The target is the antitoxin SocA-like Panacea domain-containing protein from Archaeoglobales.

Target sequence: MTGEDKRLSKLAKFVNLLREAKIHKFNINSFESRVRLQKYVYIAKEIFGMKFDYPFNLYLRGPYSSALADDYYKLPEFQGDLSKVRYDKNKFEKFKEFVKGKTPAELEVIATAHFVWERNKHLTNLGVYSKDKLEELVVKKVIDLKGDLTVGFRKIDENYVRNILKEVQAMT

Starting minibinder sequence: MTKEDEKEFKEIMKDEDLAYEFELFKVYLKEKKGLDNLTEEEYQKLFLRAFKGDKKGYYAILRAIDDFFYE

This is the structural model for those sequences.
């Protein structure tokens, strides 16, 4: 089994786990479904440490992996035996409990806040910023990127993002 | 569009996910490709043609929409 086949098999297994857990039923024909898969893989990989070979970069809609996009268009024709695909059950269970019941908008803010924080947290170690100052810069950056999103009929604001960032920091 | 095409398009639009994808397809065509003077029927014909075409071609269009809306 090639490295590309192994990567695709891991994704197919993860997509099946999401379906079995009733978190997400992936639908290639749905833009929302494709966006949600990007966020679930990001969170599983970068926050919960599940092993995926998908590098992420930050875009206006949050973290996005073109390698993941390449692979999820291969899923409809995937025929590999998922019973033989291994995964870290403890990490998946923690991931599952975290994302369960969250809306796409909440997941997008979580993924974006985590990405921006992780990219810049070293600046406190270097003495460039205090932790509080860096947190305010991250909050402002997330608001700049996501300020028009609505969670529970409310537009996100700095207090909402600050609380999300605290949650993200507690998990990492 | 033929009457057959109109019937087929209406059947496809019963899937709310595909209906939303069609709306994104129109935005993509207007804003990225500069095709902003088409009639609704012309947009429908283009989407139906893409959807009914080979999967490689259809997925390439969906991927272009992905990339456009993440910009």
């Amino acid at each position: 089994m090639t490295g590309e086949d192994k990567r695709l098999s891991k994704l197919a297994k993860f997509v099946n786990l999401l379906r079995e857990a009733k978190i997400h039923k992936f639908n290639i024909n749905s833009f929302e479904s494709r966006v949600r898969l990007q966020k679930y893989v990001y969170i599983a990989k970068e926050i919960f440490g599940m092993k995926f070979d998908y590098p992420f970069n930050l875009y206006l809609r949050g973290p996005y992996s073109s390698a993941l996009a390449d692979d999820y268009y291969k899923l409809p024709e995937f025929q590999g035996d998922l019973s033989k695909v291994r995964y870290d059950k403890n990490k998946f269970e923690k991931f599952k409990e975290f994302v369960k019941g969250k809306t796409p908008a909440e997941l997008e803010v979580i993924a974006t806040a985590h990405f921006v924080w992780e990219r810049n947290k070293h600046l406190t170690n270097l003495g460039v910023y205090s932790k509080d100052k860096l947190e305010e810069l991250v909050v402002k950056k997330v608001i700049d990127l996501k300020g028009d999103l609505t969670v529970g009929f409310r537009k996100i604001d700095e207090n909402y993002v600050r609380n999300i960032l605290k949650e993200v920091q507690a998990m990492t | 569009m033929t009457k057959e095409d109109e019937k087929e398009f209406k059947e496809i639009m019963k899937d709310e996910d595909l209906a939303y994808e069609f709306e994104l397809f129109k935005v993509y065509l207007k804003e990225k490709k500069g095709l902003d003077n088409l009639t609704e029927e012309e947009y429908q014909k283009l989407f139906l043609r893409a959807f009914k075409g080979d999967k490689k071609g259809y997925y390439a269009i969906l991927r272009a929409i992905d990339d456009f809306f993440y910009e």

All structures and outcomes here are computed rather than measured, so each ranking is a prediction of binding drawn from a modeled interface.

## Variant 1: Tyr58 to Ser

Replacing the binder's Tyr58 with Ser ranks lower than the starting design, which remains the parent. The tyrosine, in helix 4, only grazes the target's Asn29, and serine makes no lasting contact with the target. So faint a contact hardly explains the decline, though the ring may also support the binder's own fold.

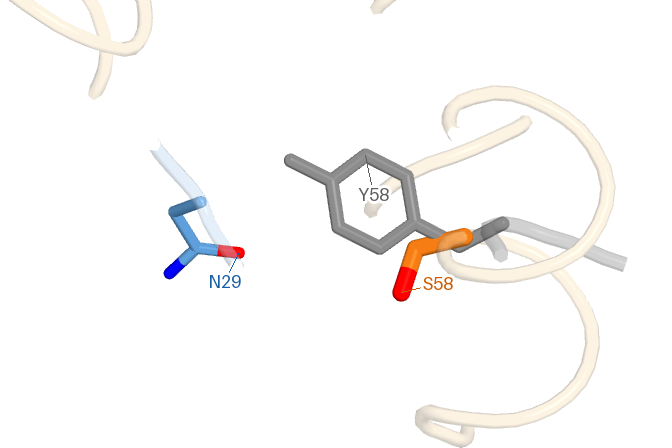
Tyr58 to Ser near the target's Asn29, with the old side chain in gray, the new one in orange and target residues in blue. Each close-up shows one of several predicted models, with close polar atoms joined by dashes; the description keeps to bonds found in a majority of the models.

## Variant 2: Glu21 to Gln, Glu71 to Arg

Glu21 to Gln, together with Glu71 to Arg, ranks higher, and both replacements are carried forward. In helix 2, Glu21 forms a salt bridge with the target's Arg34 and a hydrogen bond to the backbone of Phe31. Neutral glutamine gives these up but holds Arg34 through a hydrogen bond. At the binder's tail, Arg71 brushes the target's Tyr59 as well as Leu60, which the glutamate already grazes.

Elsewhere, the binder's Asp17 gains a hydrogen bond to the target's Ser30, its Tyr20 settles against Phe31, and its Arg63 bonds to the backbone of Ser66. The benefit may come from this broader fit and cannot be assigned to either replacement.

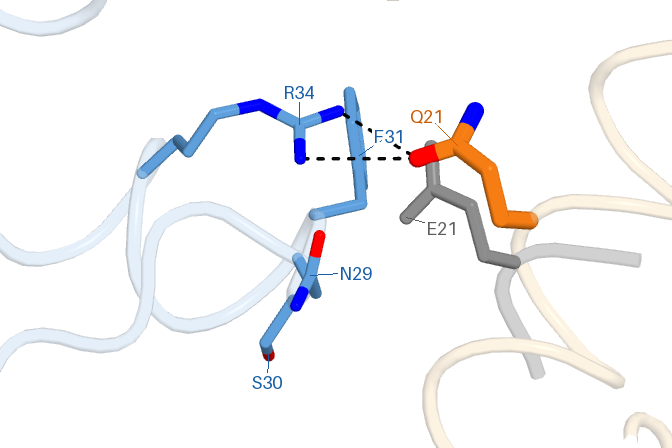
Glu21 to Gln with the target's Asn29, Ser30, Phe31 and Arg34.

## Variant 3: Leu62 to Phe, Asp66 to Asn

With Leu62 to Phe and Asp66 to Asn, the design ranks far lower and is set aside. In the parent, both helix 4 residues rest against the target's Tyr73, and Asp66 also forms a salt bridge with Arg34 and hydrogen bonds to Tyr72 and Tyr73. The variant docks differently: Asn66 lies against the target's Tyr59 and Leu60, bonding to the latter's backbone, while Phe62 just reaches Leu60. Losing the charge that pairs with Arg34, adding a bulky ring, or both could dislodge the helix.

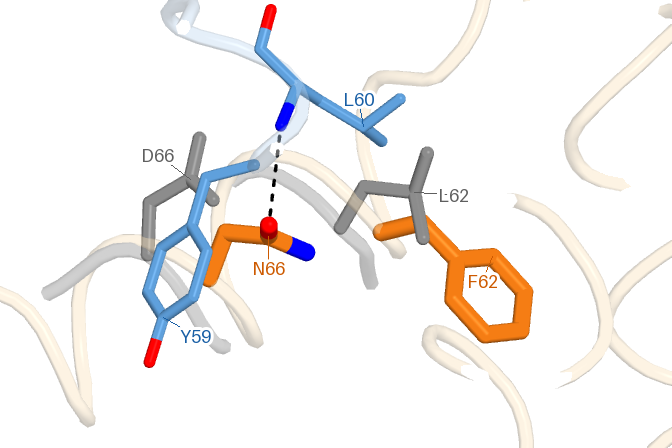
Asp66 to Asn and Leu62 to Phe near the target's Tyr59 and Leu60, with the old binder laid onto the new pose.

## Variant 4: Tyr70 to Val, Arg71 to Asn

The parent ranks higher than the variant combining Tyr70 to Val with Arg71 to Asn, and so is kept. Tyr70, at the end of helix 4, lies against the target's Val35, Tyr59, Arg61 and Tyr64. The shorter valine trades Val35 and Tyr59 for Phe31 and adds a backbone hydrogen bond to Arg61, while Asn71 leans on the target's Tyr59. However, the binder's Asp66 loses its bond to Tyr72 and its packing with Tyr73, and its Asp67 no longer bonds to Tyr64. These losses along the helix may outweigh the gains at its tip.

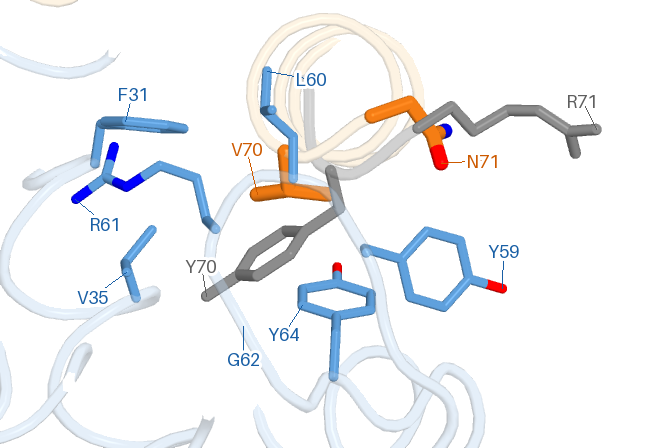
Tyr70 to Val and Arg71 to Asn among the target's Phe31, Val35, Tyr59, Leu60, Arg61 and Tyr64.

## Variant 5: Asp17 to Leu, Tyr70 to Phe

Pairing Asp17 to Leu with Tyr70 to Phe ranks far lower, and neither is retained. In helix 2, Asp17 hydrogen bonds to the target's Asn27 and Ser30. Leucine still touches Ser30, but its hydrocarbon side chain can make neither bond. Phe70 preserves the tyrosine's contacts, and the binder's Arg71 gains a backbone bond to the target's Leu60, although its Asp66 slips off Tyr73. The lost polar bonds at position 17 are a plausible cause, but the two effects are not separated.

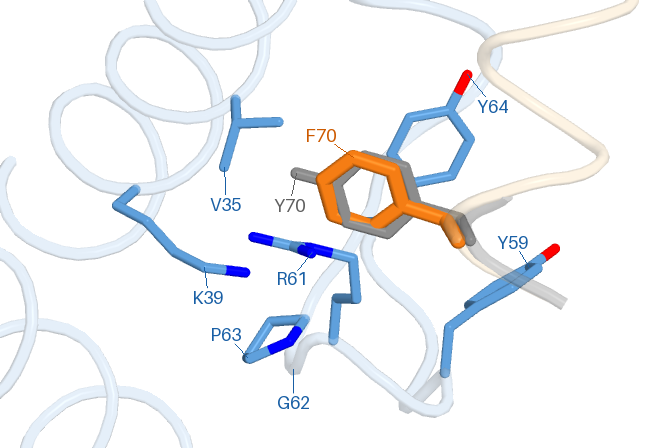
Tyr70 to Phe among the target's Val35, Lys39, Tyr59, Arg61 and Tyr64.

## Variant 6: Tyr20 to Asn

Changing Tyr20 to Asn gives a design that ranks lower, so tyrosine stays. Its ring projects from helix 2 onto the target's Phe31, which asparagine scarcely reaches. A small amide is probably a poor substitute for a broad aromatic surface against this hydrophobic side chain.

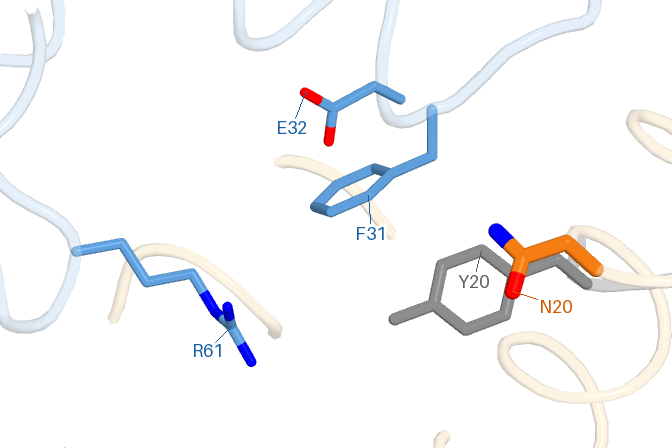
Tyr20 to Asn beside the target's Phe31, Glu32 and Arg61.

## Variant 7: Leu62 to Gly, Arg63 to Lys

The variant carrying Leu62 to Gly and Arg63 to Lys ranks higher and becomes the parent. Glycine gives up leucine's packing against the target's Tyr73, but its backbone hydrogen bonds to that residue. Lys63 keeps the arginine's salt bridge with the target's Asp70 and its contacts with Ser66, Ala69 and Tyr73, still bonds to Ser66, and now also lies against Asp70.

The binder's Asp67 gains a hydrogen bond to the target's Ser66, while its Tyr59 loses touch with Ile28. Less bulk may let helix 4 sit more snugly, though neither replacement is tested alone.

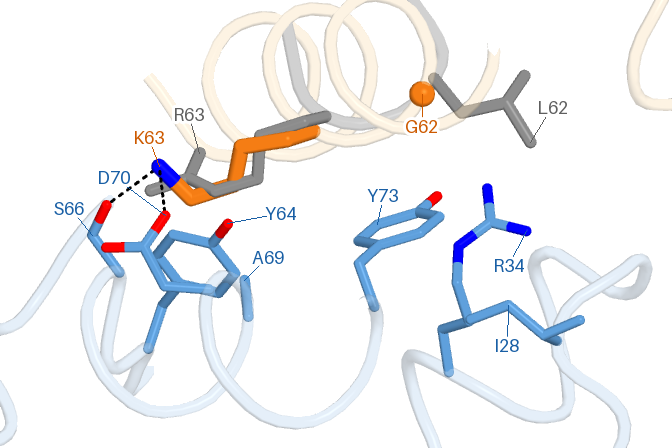
Arg63 to Lys and Leu62 to Gly near the target's Ser66, Ala69, Asp70 and Tyr73.

## Variant 8: Leu24 to Val, Asp66 to Gly

Leu24 to Val with Asp66 to Gly ranks far lower, and the parent stands. No reliable bound arrangement emerges, so only the old contacts offer clues. Valine shortens a helix 2 side chain that covers the target's Phe31. Glycine removes the carboxylate that links the target's Arg34, Tyr72 and Tyr73, and a second glycine in helix 4 could also loosen the helix.

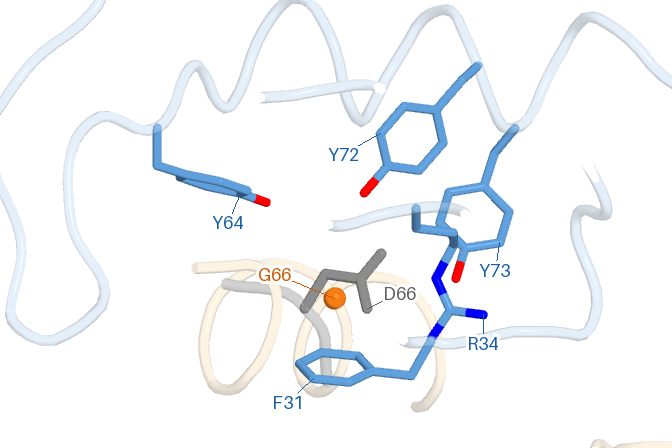
Asp66 to Gly near the target's Arg34, Tyr72 and Tyr73, with the variant laid onto the parent's pose.

## Variant 9: Lys55 to Glu, Tyr59 to Glu

Two replacements in helix 4, Lys55 to Glu and Tyr59 to Glu, leave the design ranking far lower, and both are dropped. Its position on the target is uncertain. In the parent, Lys55 lightly touches the target's Glu77, and the binder's Tyr59 rests on Tyr73 and Pro76. Glutamates would bring negative charge close to Glu77 and replace a ring suited to a largely nonpolar patch, and either could be costly.

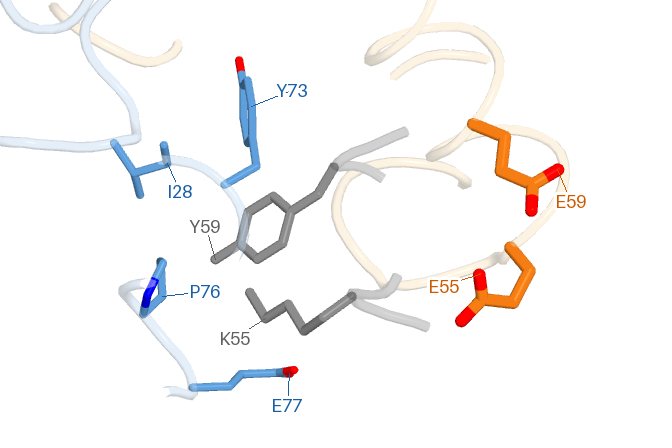
Tyr59 to Glu and Lys55 to Glu near the target's Tyr73, Pro76 and Glu77, with the variant laid onto the parent's pose.

## Variant 10: Tyr70 to Met

On its own, Tyr70 to Met ranks higher, making this the new parent. Methionine keeps contact with the target's Val35 and Tyr64 and exchanges Tyr59 and Arg61 for Phe31 and Arg34. The backbone bond to the target's Leu60 disappears, but the binder's Arg71 now lies against the target's Tyr59 and Tyr64. A flexible, unbranched side chain seems to fit the surface around Phe31 and Val35 well, and may leave room for the neighboring arginine.

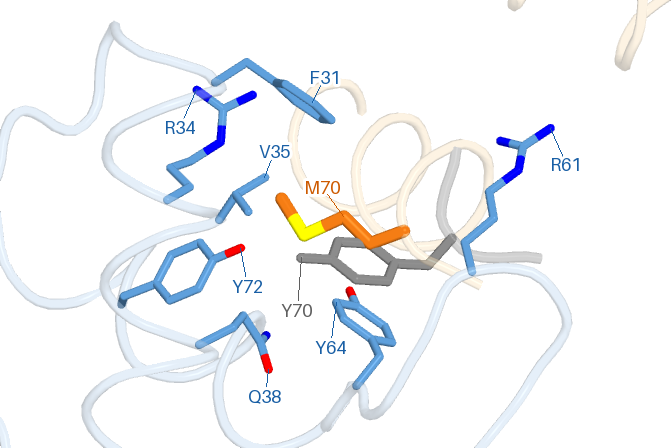
Tyr70 to Met among the target's Phe31, Arg34, Val35, Arg61 and Tyr64.

## Variant 11: Gln21 to Tyr, Arg71 to Tyr

Introducing Gln21 to Tyr and Arg71 to Tyr ranks far lower, leaving the parent in place. Tyr21 loses the glutamine's hydrogen bond to the target's Arg34 and finds no stable partner, and the binder's Asp17 loses contact with Asn29. Tyr71 actually broadens the tail's reach, adding the target's Asn57 and Leu58 and backbone bonds to Leu60 and Arg61, while the binder's Asp67 gains packing with Tyr64. The added contacts around the tail may fail to make up for a weaker hold by helix 2.

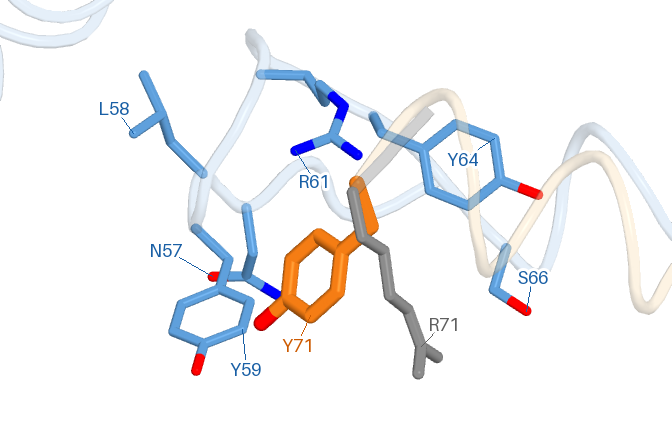
Arg71 to Tyr beside the target's Asn57, Leu58, Tyr59, Arg61 and Tyr64.

## Variant 12: Leu24 to Ile, Met70 to Leu

Leu24 to Ile plus Met70 to Leu ranks far lower and is not carried forward. Ile24 still meets the target's Phe31, and Leu70 keeps Phe31, Val35 and Tyr64 while trading Arg34 for Arg61. The binder's Asp17 and Asp66 lose their packing with the target's Asn29 and Tyr73, respectively. The altered branching may shift both helices, but such modest contact changes do not fully explain so large a fall.

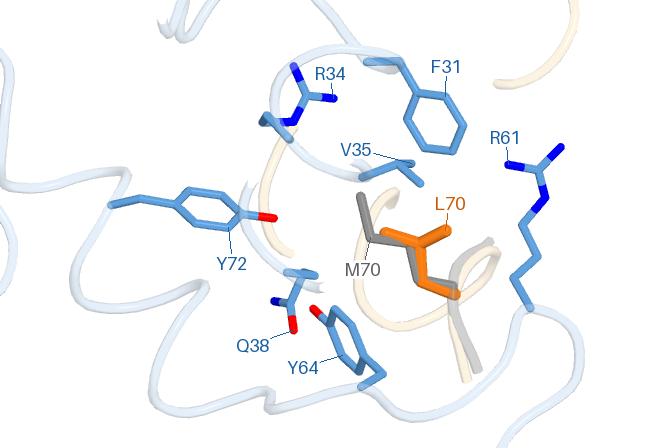
Met70 to Leu among the target's Phe31, Arg34, Val35, Arg61 and Tyr64.

## Variant 13: Tyr59 to Met

When the binder's Tyr59 is changed to Met, the design ranks lower, and the tyrosine is kept. Methionine reaches the target's Tyr73 but not Pro76. The binder's Lys55 gains a salt bridge with Glu77, yet its Asp17 loses the bond to Ser30 and its Asp66 the packing with Tyr73. A flat ring probably spans this patch better than a slender chain.

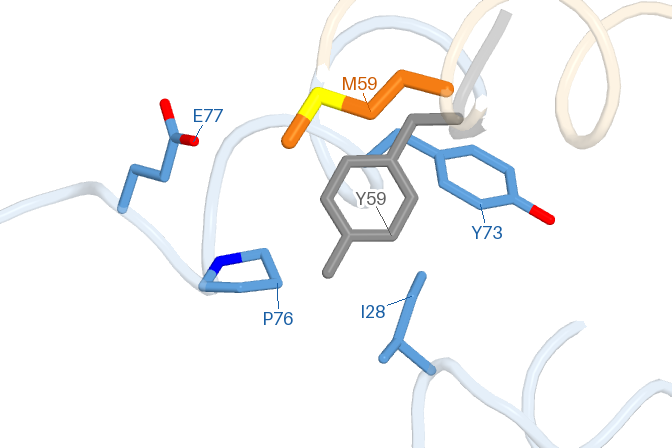
Tyr59 to Met near the target's Ile28, Tyr73, Pro76 and Glu77.

## Variant 14: Leu24 to Phe, Phe68 to Leu

The combination of Leu24 to Phe and Phe68 to Leu ranks lower, so the parent is unchanged. Phe24 meets the target's Phe31 as leucine does, and position 68, in helix 4, has no persistent target contact with either side chain. The binder's Asp66 gains contact with Tyr64, while its Asp17 loses Asn29. These contacts leave the result unexplained.

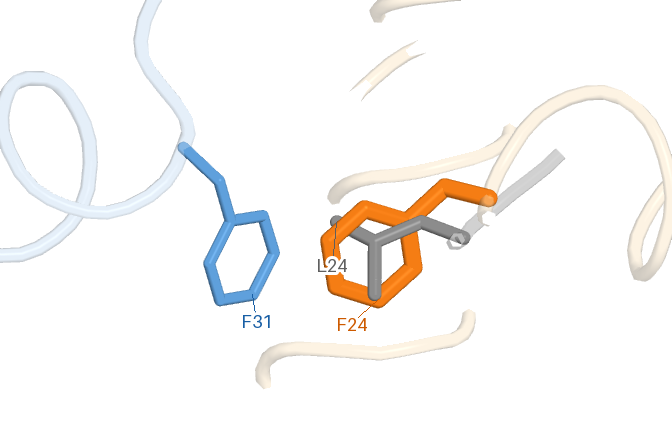
Leu24 to Phe beside the target's Phe31.

## Variant 15: Tyr59 to Phe

The binder's Tyr59 to Phe replacement ranks about level with the parent, which is retained. Phenylalanine covers the target's Tyr73 and Pro76 just as tyrosine does. Taken with the methionine result, this suggests that the ring matters and the hydroxyl adds little.

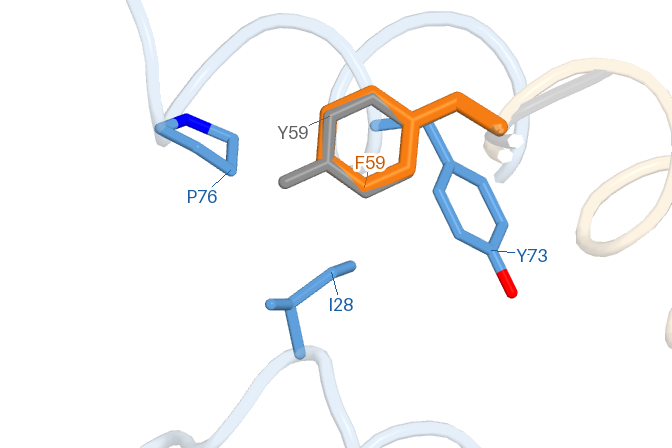
Tyr59 to Phe near the target's Ile28, Tyr73 and Pro76.

## Variant 16: Asp66 to Phe, Phe68 to Gln

With Asp66 to Phe and Phe68 to Gln, the variant ranks far lower and is discarded. The model cannot place it on the target with confidence. Phenylalanine can reproduce neither the aspartate's salt bridge with the target's Arg34 nor its hydrogen bonds to Tyr72 and Tyr73. Phe68 lies outside the interface, but a polar replacement might disturb the binder's fold.

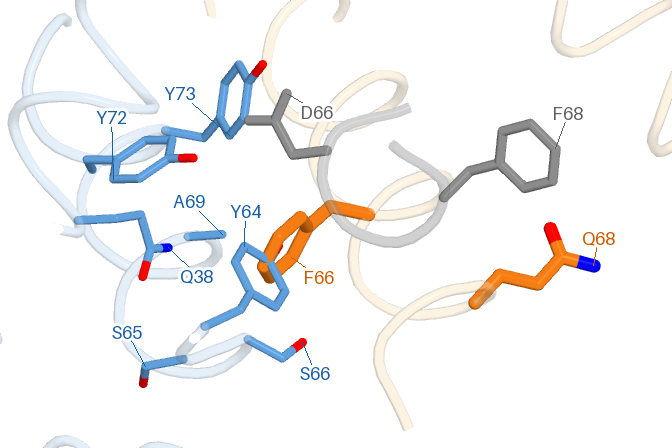
Asp66 to Phe and Phe68 to Gln with the target's Tyr64, Ser66, Tyr72 and Tyr73, the variant laid onto the parent's pose.

## What the target wants from a binder

The best design is variant 10, which carries Glu21 to Gln, Leu62 to Gly, Arg63 to Lys, Tyr70 to Met and Glu71 to Arg. It ranks far higher than the starting design, and its interface is predicted with confidence.

Final sequence: MTKEDEKEFKEIMKDEDLAYQFELFKVYLKEKKGLDNLTEEEYQKLFLRAFKGDKKGYYAIGKAIDDFFMR

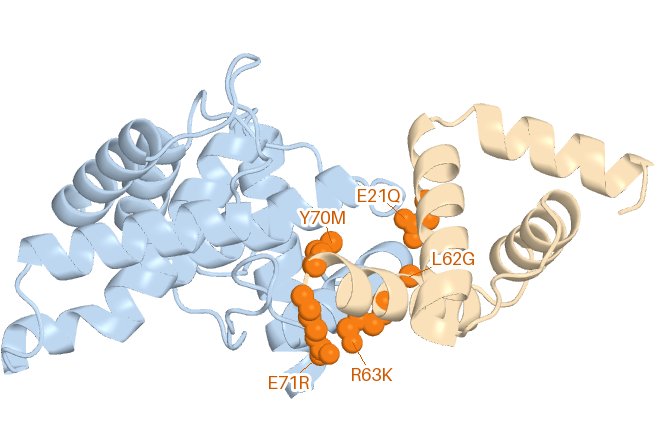
The final complex, with the target in pale blue, the binder in pale orange and the side chains that differ from the start as orange spheres.

On helix 4, the predictions favor aspartate at position 66, linking the target's Arg34, Tyr72 and Tyr73. Every variant that replaces it ranks far lower, although each has a second replacement. They also favor an aromatic ring at 59 against Tyr73 and Pro76, and flexible methionine at 70 against Phe31, Arg34, Val35 and Tyr64. Glycine at 62 and lysine at 63 are favored as a pair, with the lysine's charge facing the target's Asp70. The binder's Asp67, which bonds to Tyr64 and Ser66, and its Phe69, which meets Phe31, are never varied.

On helix 2, the predictions favor covering the target's Phe31 with tyrosine at 20 and, less certainly, leucine at 24. The preferred polar partners are aspartate at 17 for Asn27 and Ser30, and glutamine at 21 for Arg34, the latter alongside arginine at 71. Evidence for these comes only from paired replacements.

The predictions argue against shrinking the rings at binder positions 20, 58 and 59, and more tentatively against removing the charge at 66, placing acids near the target's Glu77, or using branched side chains at 70. Extra contacts at the tail appear to be of little value when hydrogen bonds along the two helices are lost.